Engineer: The target is the DNA/RNA-binding protein Alba, from the TACK group.

Target sequence: MVAEEGIVFVGKKPAINYVMATTLQINRGVKKIVLKARGRSISRAVDVAEITRLKYFPGKLKITDLRTGTEEIIDENGSRRDISVIEIEMTQV

Starting nanobody sequence: QLQLVESGGGLVQAGGSMRLSCAASRNSGIKYMGWHRQAPGKQRELVAKIKDGKITYADSVKGRFTISRDNTKNTVYLQMNSLKVEDTAVYYCAAVYDDDGYFYWGQGTQVTVSS

A model of the two together, with the target as the first chain:
Amino acid sequence: MVAEEGIVFVGKKPAINYVMATTLQINRGVKKIVLKARGRSISRAVDVAEITRLKYFPGKLKITDLRTGTEEIIDENGSRRDISVIEIEMTQV
Amino acid sequence: QLQLVESGGGLVQAGGSMRLSCAASRNSGIKYMGWHRQAPGKQRELVAKIKDGKITYADSVKGRFTISRDNTKNTVYLQMNSLKVEDTAVYYCAAVYDDDGYFYWGQGTQVTVSS
Repeated sequence: MVAEEGIVFVGKKPAINYVMATTLQINRGVKKIVLKARGRSISRAVDVAEITRLKYFPGKLKITDLRTGTEEIIDENGSRRDISVIEIEMTQV
Repeated sequence: QLQLVESGGGLVQAGGSMRLSCAASRNSGIKYMGWHRQAPGKQRELVAKIKDGKITYADSVKGRFTISRDNTKNTVYLQMNSLKVEDTAVYYCAAVYDDDGYFYWGQGTQVTVSS
């Protein structure tokens, strides 16, 4: 059974890895993909969205929502700090 | 989402032994599993870690503590021998996955060593 939405966590690997993961879900028929990223990976998540939309699925994907937020993380020394997060929603048209 | 679940902990007399375990709910992509501890009023400090197969211990626990990992269960263990009052702290399981590089922490388990 295909999930109603697919989620791709964008981390520190090259953007193409996440583009391919996103492409696989779209080819399986997933209609909505949410890219999630935190901190320094946010820029890469935007790259993944644009590459997937413009290069791999031209005219077939629309960015339908973009959400930002803040999460508290705890570093290796036990210090609490806030980190920016993003969710980029893409939907097949 | 990712969860780290610690077990073990409690009260033990100095010179005693205790074993902690921690299971991770996501079993792939782990580059780091380890144990950190935090005593009241102090920074959280590394106790022992396995990173890319290499084991590292804090100087204060070398020879007394042993870390091991069961990759089939995605579980890390800490065997603590010859416990000292100075080892009293909340012990946290830690993991770092290779996707975003941030630390994930368990809820912590209290270890109290009485004289």

Analyst: All structures and binding outcomes here are computed predictions, not measurements.

Engineer: What does Y102→N, in the binder's CDR3, do?

Analyst: It is predicted to be harmful. Y102 rests against the target's R38, I73 and I83, whereas the mutant has no reliable pose. A short, polar asparagine probably cannot cover that largely nonpolar patch.

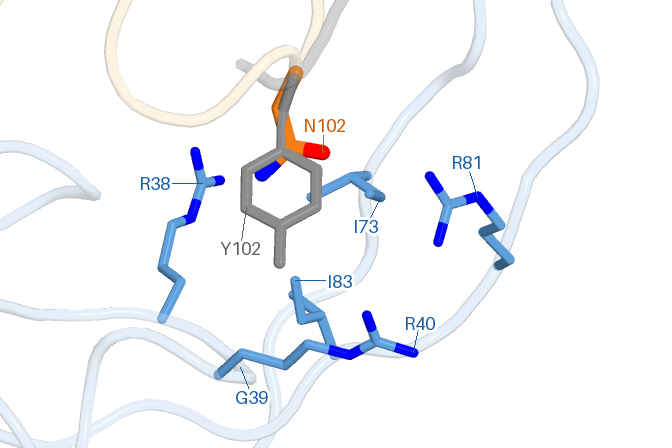
Y102→N near target R38, I73 and I83, with the old side chain gray, the new one orange and target residues blue. These views use one predicted model apiece and draw its polar contacts as dashes; only those that persist from model to model count as bonds in the text.

Engineer: And I30→L in CDR1?

Analyst: It is predicted to be harmless but no improvement, so the starting design remains the current lead. Neither of these similar hydrophobic side chains keeps in contact with Alba.

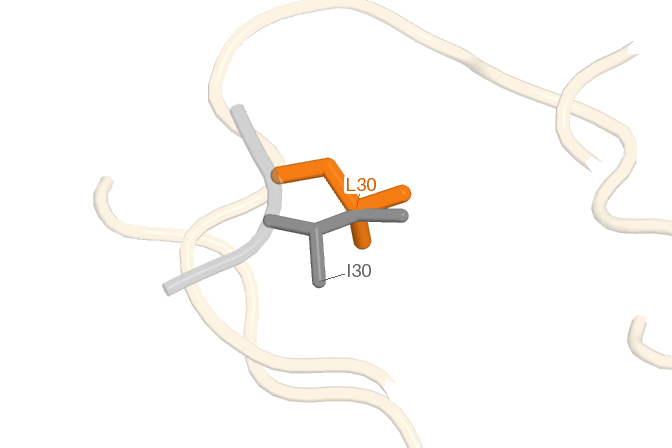
I30→L, with no target residue close enough to draw.

Engineer: What about G29→R in CDR1 with K51→E in CDR2?

Analyst: The pair outperforms in silico and becomes the current lead. Neither position holds a target contact before or after, but the interface changes elsewhere. Binder D100 trades its salt bridge with target R38 for contact with F9, and binder Y102 gains a hydrogen bond to R38's backbone. Binder D99 loses its backbone bonds to target G11 and K12, while framework R44 nears the target's similarly charged R80. These mixed changes don't explain the gain, and neither edit can be credited alone.

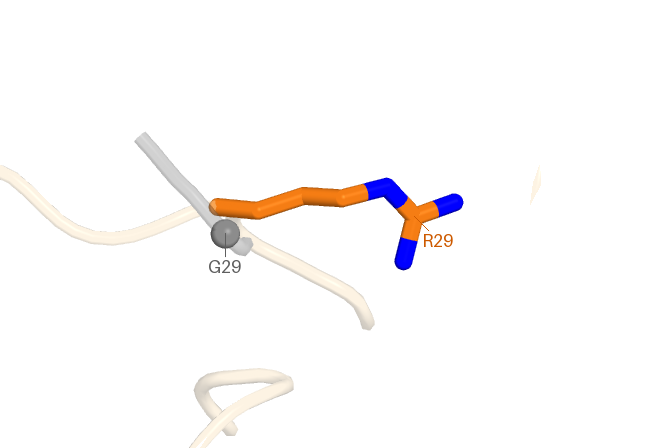
G29→R, with the old binder laid onto the new pose and no target residue nearby.

Engineer: On that background, how do Y102→M and Y104→I in CDR3 fare?

Analyst: Together they are predicted to be neutral, and aren't kept. Methionine touches target R38 and I83 but lacks tyrosine's hydrogen bond, and I104 loses the contact Y104 makes with R38. The pose shifts, restoring binder D100's salt bridge to R38, so gains may offset losses.

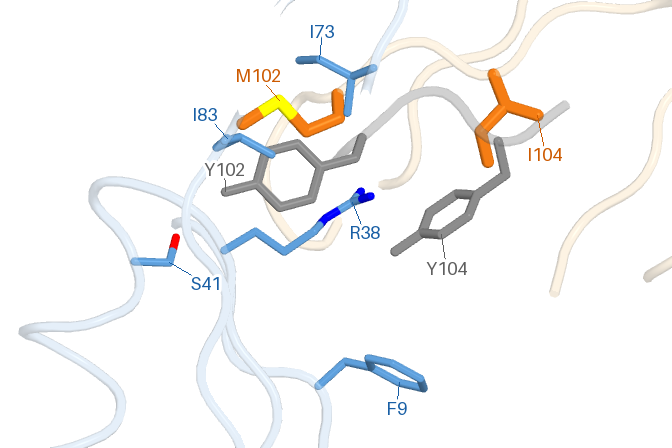
Y102→M and Y104→I near target F9, R38 and I83.

Engineer: D100→E with Y102→W, both in CDR3?

Analyst: This mutant underperforms badly in silico. In the current lead, D100 lies against target F9 and Y102 engages target R38. With both enlarged, no dependable pose emerges, and this pair alone can't show which edit is responsible.

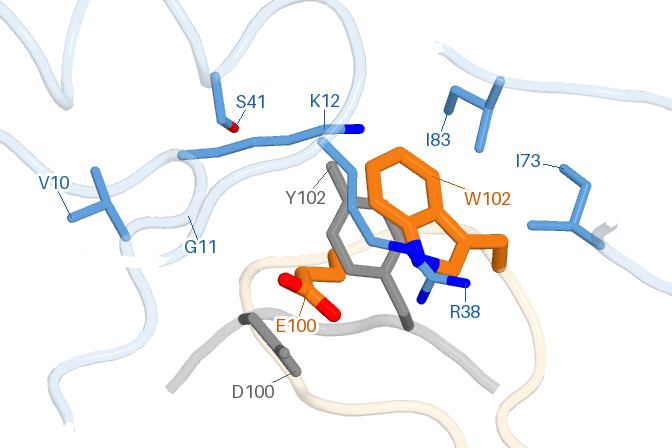
D100→E and Y102→W near target G11, R38 and I73.

Engineer: Suppose Y102→W comes with D99→Y instead.

Analyst: That is predicted to be very harmful too. Binder D99 ordinarily makes a backbone hydrogen bond to target Y18, but this mutant cannot be placed with confidence. Again, the two edits are confounded.

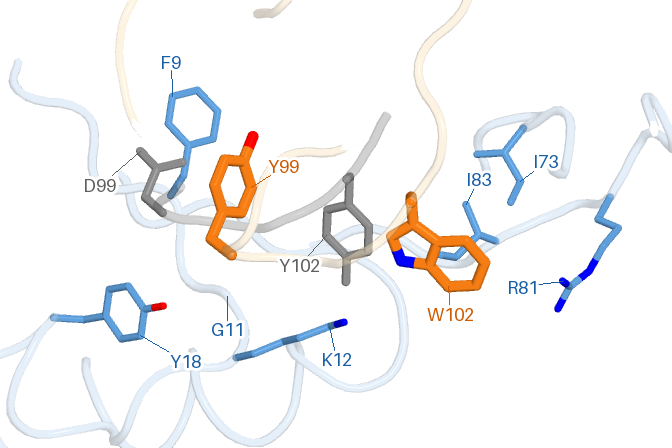
D99→Y and Y102→W near target F9, Y18 and I83.

Engineer: What does D100→E do alone?

Analyst: It underperforms in silico. Aspartate sits against target F9, while glutamate only grazes V10, G11 and K12, and the neighboring binder D99 rearranges its contacts. The charge is unchanged, so the extra length probably fits this loop poorly.

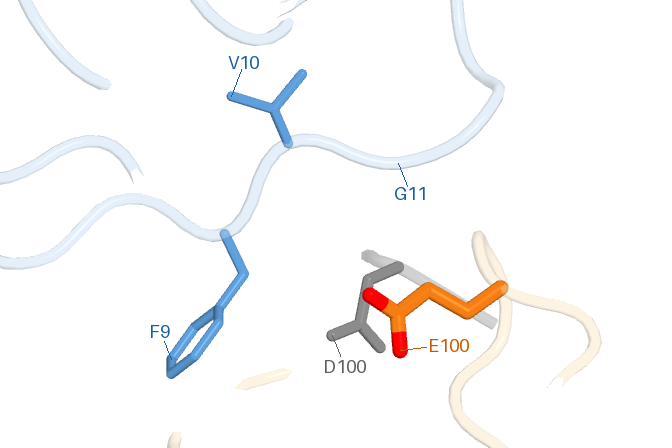
D100→E beside target F9, V10 and G11.

Engineer: And Y102→W alone?

Analyst: It is predicted to be very helpful, and joins G29→R and K51→E in the current lead. Tryptophan gives up the hydrogen bond to target R38's backbone but spans R38, I73 and I83. Its broad ring plausibly suits the isoleucines and arginine's long side chain. This points to D100→E and D99→Y as the liabilities in those earlier pairs.

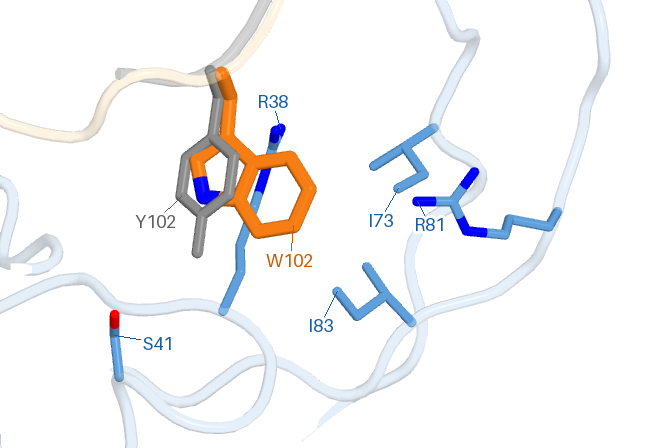
Y102→W beside target R38, I73 and I83.

Engineer: How about S28→T in CDR1?

Analyst: The mutant underperforms the current lead in silico. Serine just brushes target F9, and threonine keeps no contact. Its added methyl group may be awkward in this loop.

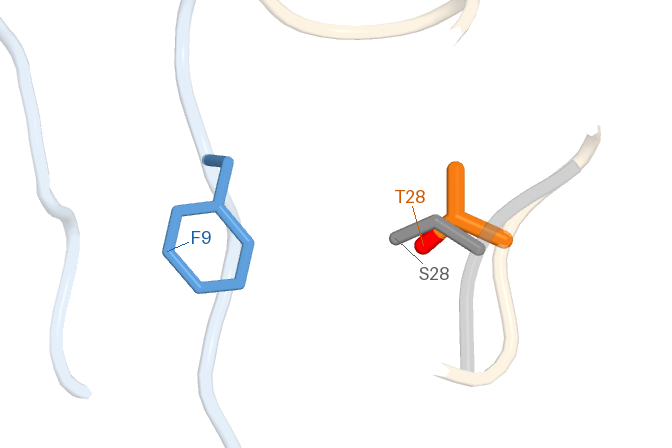
S28→T near target F9.

Engineer: And S28→V?

Analyst: Valine is predicted to be very harmful. The light touch on target F9 goes, and framework R44 no longer rests on target N77 or sits near R80. Threonine and valine both branch close to the backbone, which may disturb CDR1, and valine also lacks the hydroxyl.

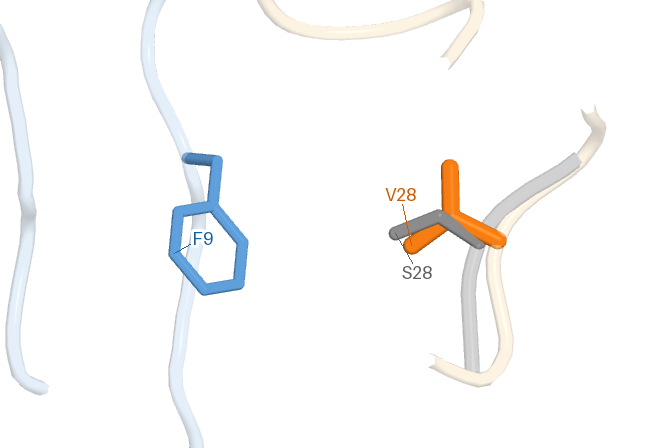
S28→V near target F9.

Engineer: Staying in CDR1, what about R26→V?

Analyst: It underperforms by a wide margin in silico. R26 leans on target F9, and the mutant has no convincing pose. Arginine can lay its long side chain against an aromatic ring, a reach that valine probably lacks.

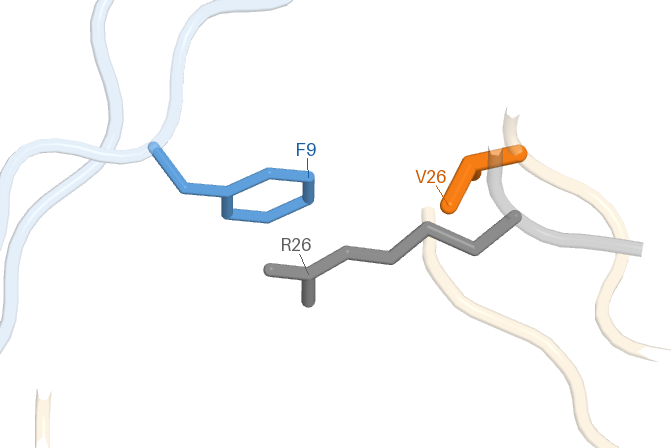
R26→V near target F9.

Engineer: Back in CDR3, what comes of D100→W?

Analyst: It is predicted to be severely harmful. Aspartate's contact with target F9 gives way to an uncertain pose. An aromatic partner for F9 sounds attractive, but this and the glutamate mutant suggest that the position needs a short side chain.

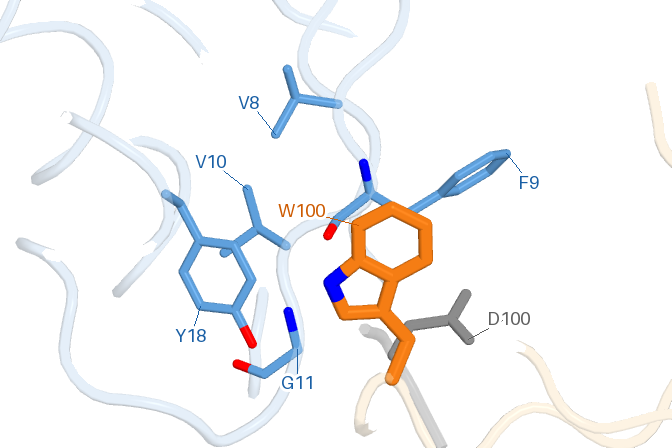
D100→W near target F9, G11 and Y18.

Engineer: D98→R together with D99→Y?

Analyst: In silico, the pair underperforms heavily and finds no settled pose. Binder D98 forms a salt bridge with target K13, which arginine would be expected to repel. However, D99→Y, at the residue bonded to target Y18, is already implicated, so the charge reversal's share is unknown.

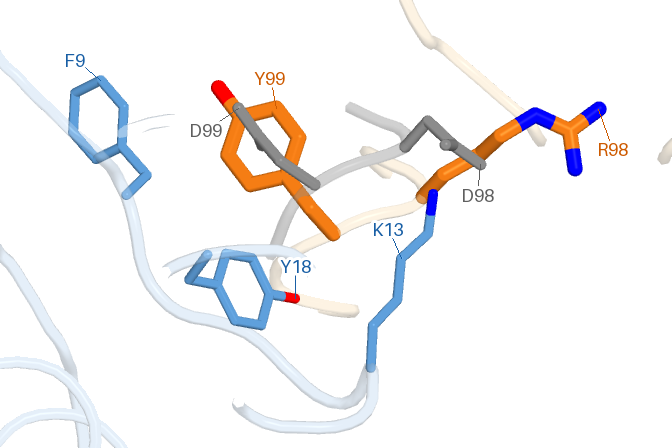
D98→R and D99→Y near target F9, K13 and Y18.

Engineer: What happens with K31→D in CDR1?

Analyst: This edit is predicted to be very harmful. Neither lysine nor aspartate touches Alba consistently, so the contacts leave the loss unexplained.

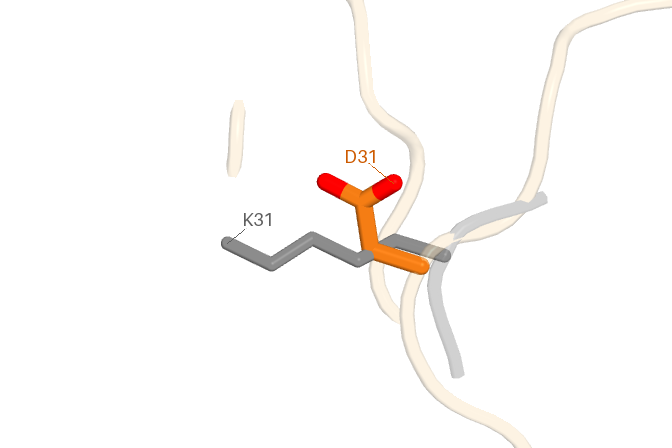
K31→D, with no target residue within drawing distance.

Engineer: And D99→E in CDR3?

Analyst: It underperforms sharply in silico, leaving no trustworthy pose. D99's hydrogen bond to target Y18 involves backbone, yet both glutamate and tyrosine fare poorly here. The short aspartate may help shape the loop.

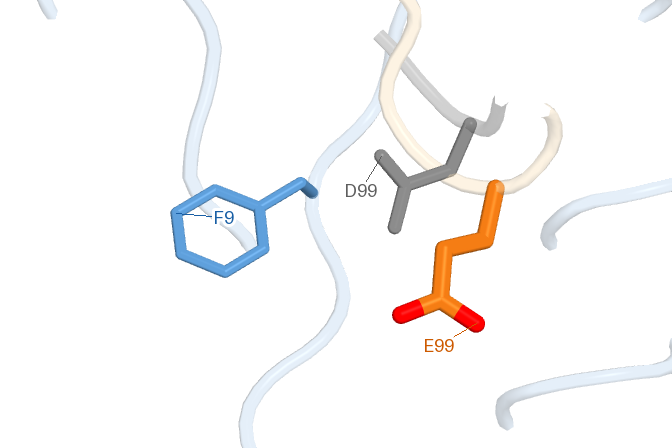
D99→E near target F9.

Engineer: What about Y104→D, further along CDR3?

Analyst: It is predicted to be strongly harmful. Tyrosine's packing against target R38 becomes a salt bridge, and binder D100 also pairs with R38. Meanwhile D100 leaves target F9, and binder D99 loses its bond to target Y18. The new charge pairs apparently don't repay those losses.

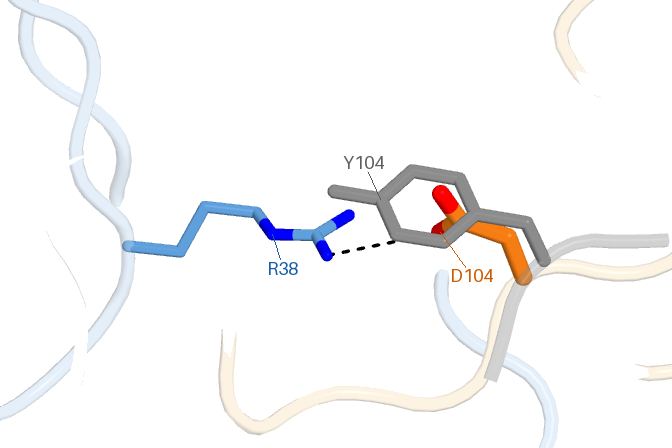
Y104→D beside target R38.

Engineer: D98→Y with Y104→K?

Analyst: That mutant greatly underperforms in silico, and its placement is unreliable. One edit removes the charge that pairs with target K13, and the other replaces the ring on target R38 with a like charge. Either could contribute.

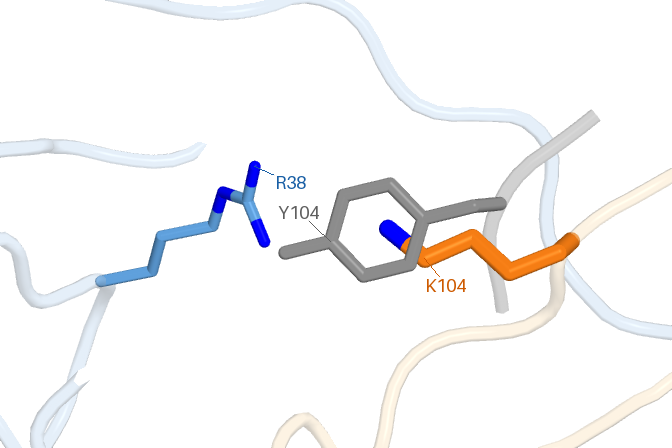
Y104→K beside target R38.

Engineer: How does S28→F do with the reversion W102→Y?

Analyst: The combination is predicted to be very harmful. F28 makes no lasting contact, binder R26 leaves target F9, and binder D99 loses target Y18, despite new polar bonds to target K12 and R38. Tyrosine still touches target R38, I73 and I83, though with a smaller ring. Undoing the tryptophan gain probably costs much, and phenylalanine's own effect is unclear.

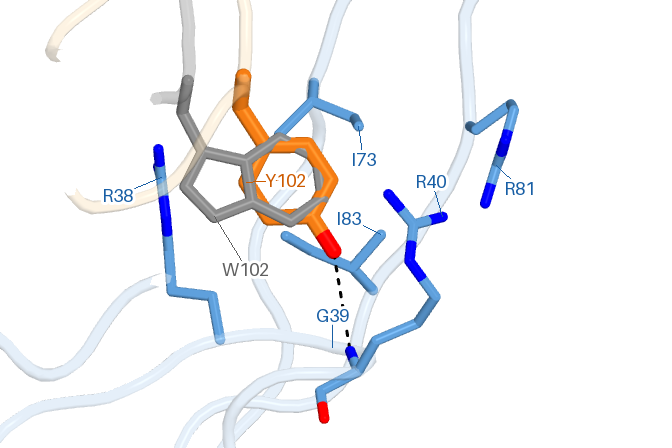
W102→Y beside target R38, I73 and I83.

Engineer: And F103→L in CDR3?

Analyst: Leucine is predicted to be helpful and enters the current lead. Both side chains lie against target E76. The smaller, more flexible leucine may fit better along that glutamate, but the unchanged contact doesn't establish why.

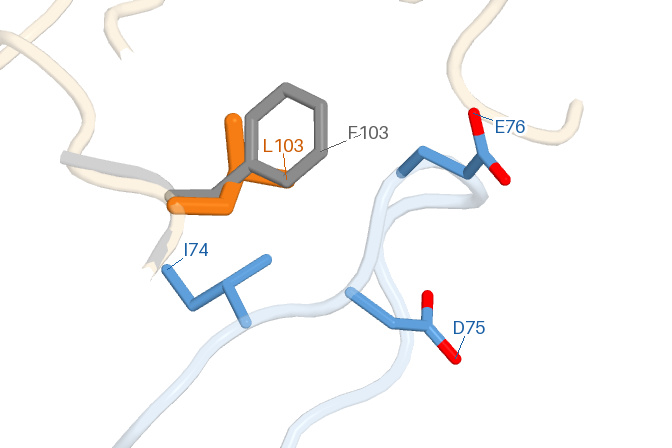
F103→L near target I74, D75 and E76.

Engineer: Which design is best overall?

Analyst: The one carrying G29→R, K51→E, Y102→W and F103→L. It far outperforms the starting nanobody in silico, with a confidently modelled interface.

Final sequence: QLQLVESGGGLVQAGGSMRLSCAASRNSRIKYMGWHRQAPGKQRELVAKIEDGKITYADSVKGRFTISRDNTKNTVYLQMNSLKVEDTAVYYCAAVYDDDGWLYWGQGTQVTVSS

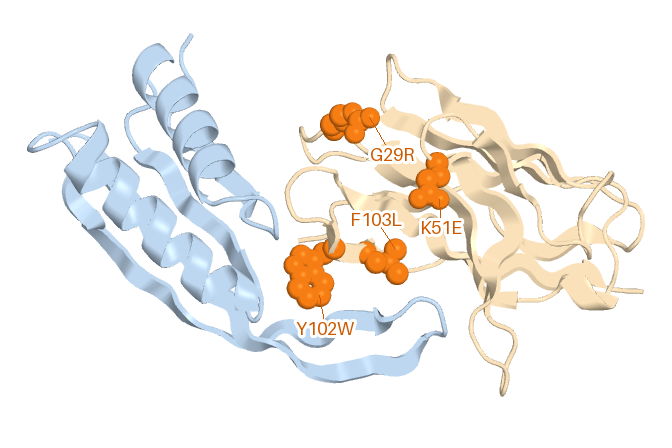
The final complex, with Alba pale blue, the binder pale orange and the changed side chains as orange spheres.

Engineer: So what does this target want from a binder?

Analyst: The predictions favor an interface carried mainly by CDR3: a broad tryptophan at 102 over target R38, I73 and I83, leucine at 103 against E76, and tyrosine at 104 against R38, although isoleucine there is tolerated alongside M102. They also favor keeping the binder's short aspartates, with D98 pairing with target K13, D99 reaching F9 and Y18, and D100 resting on F9.

In CDR1, they prefer a long arginine at 26 against target F9, a small serine at 28 and lysine at 31. R29 and E51 are favored as a pair, without direct contacts. Framework Q43, R44 and W105, never edited here, meet the target stretch from I74 to G78.

The predictions argue against larger side chains at 99 or 100, branching at 28, a small polar residue at 102, and aspartate at 31 or 104, even where it adds a salt bridge.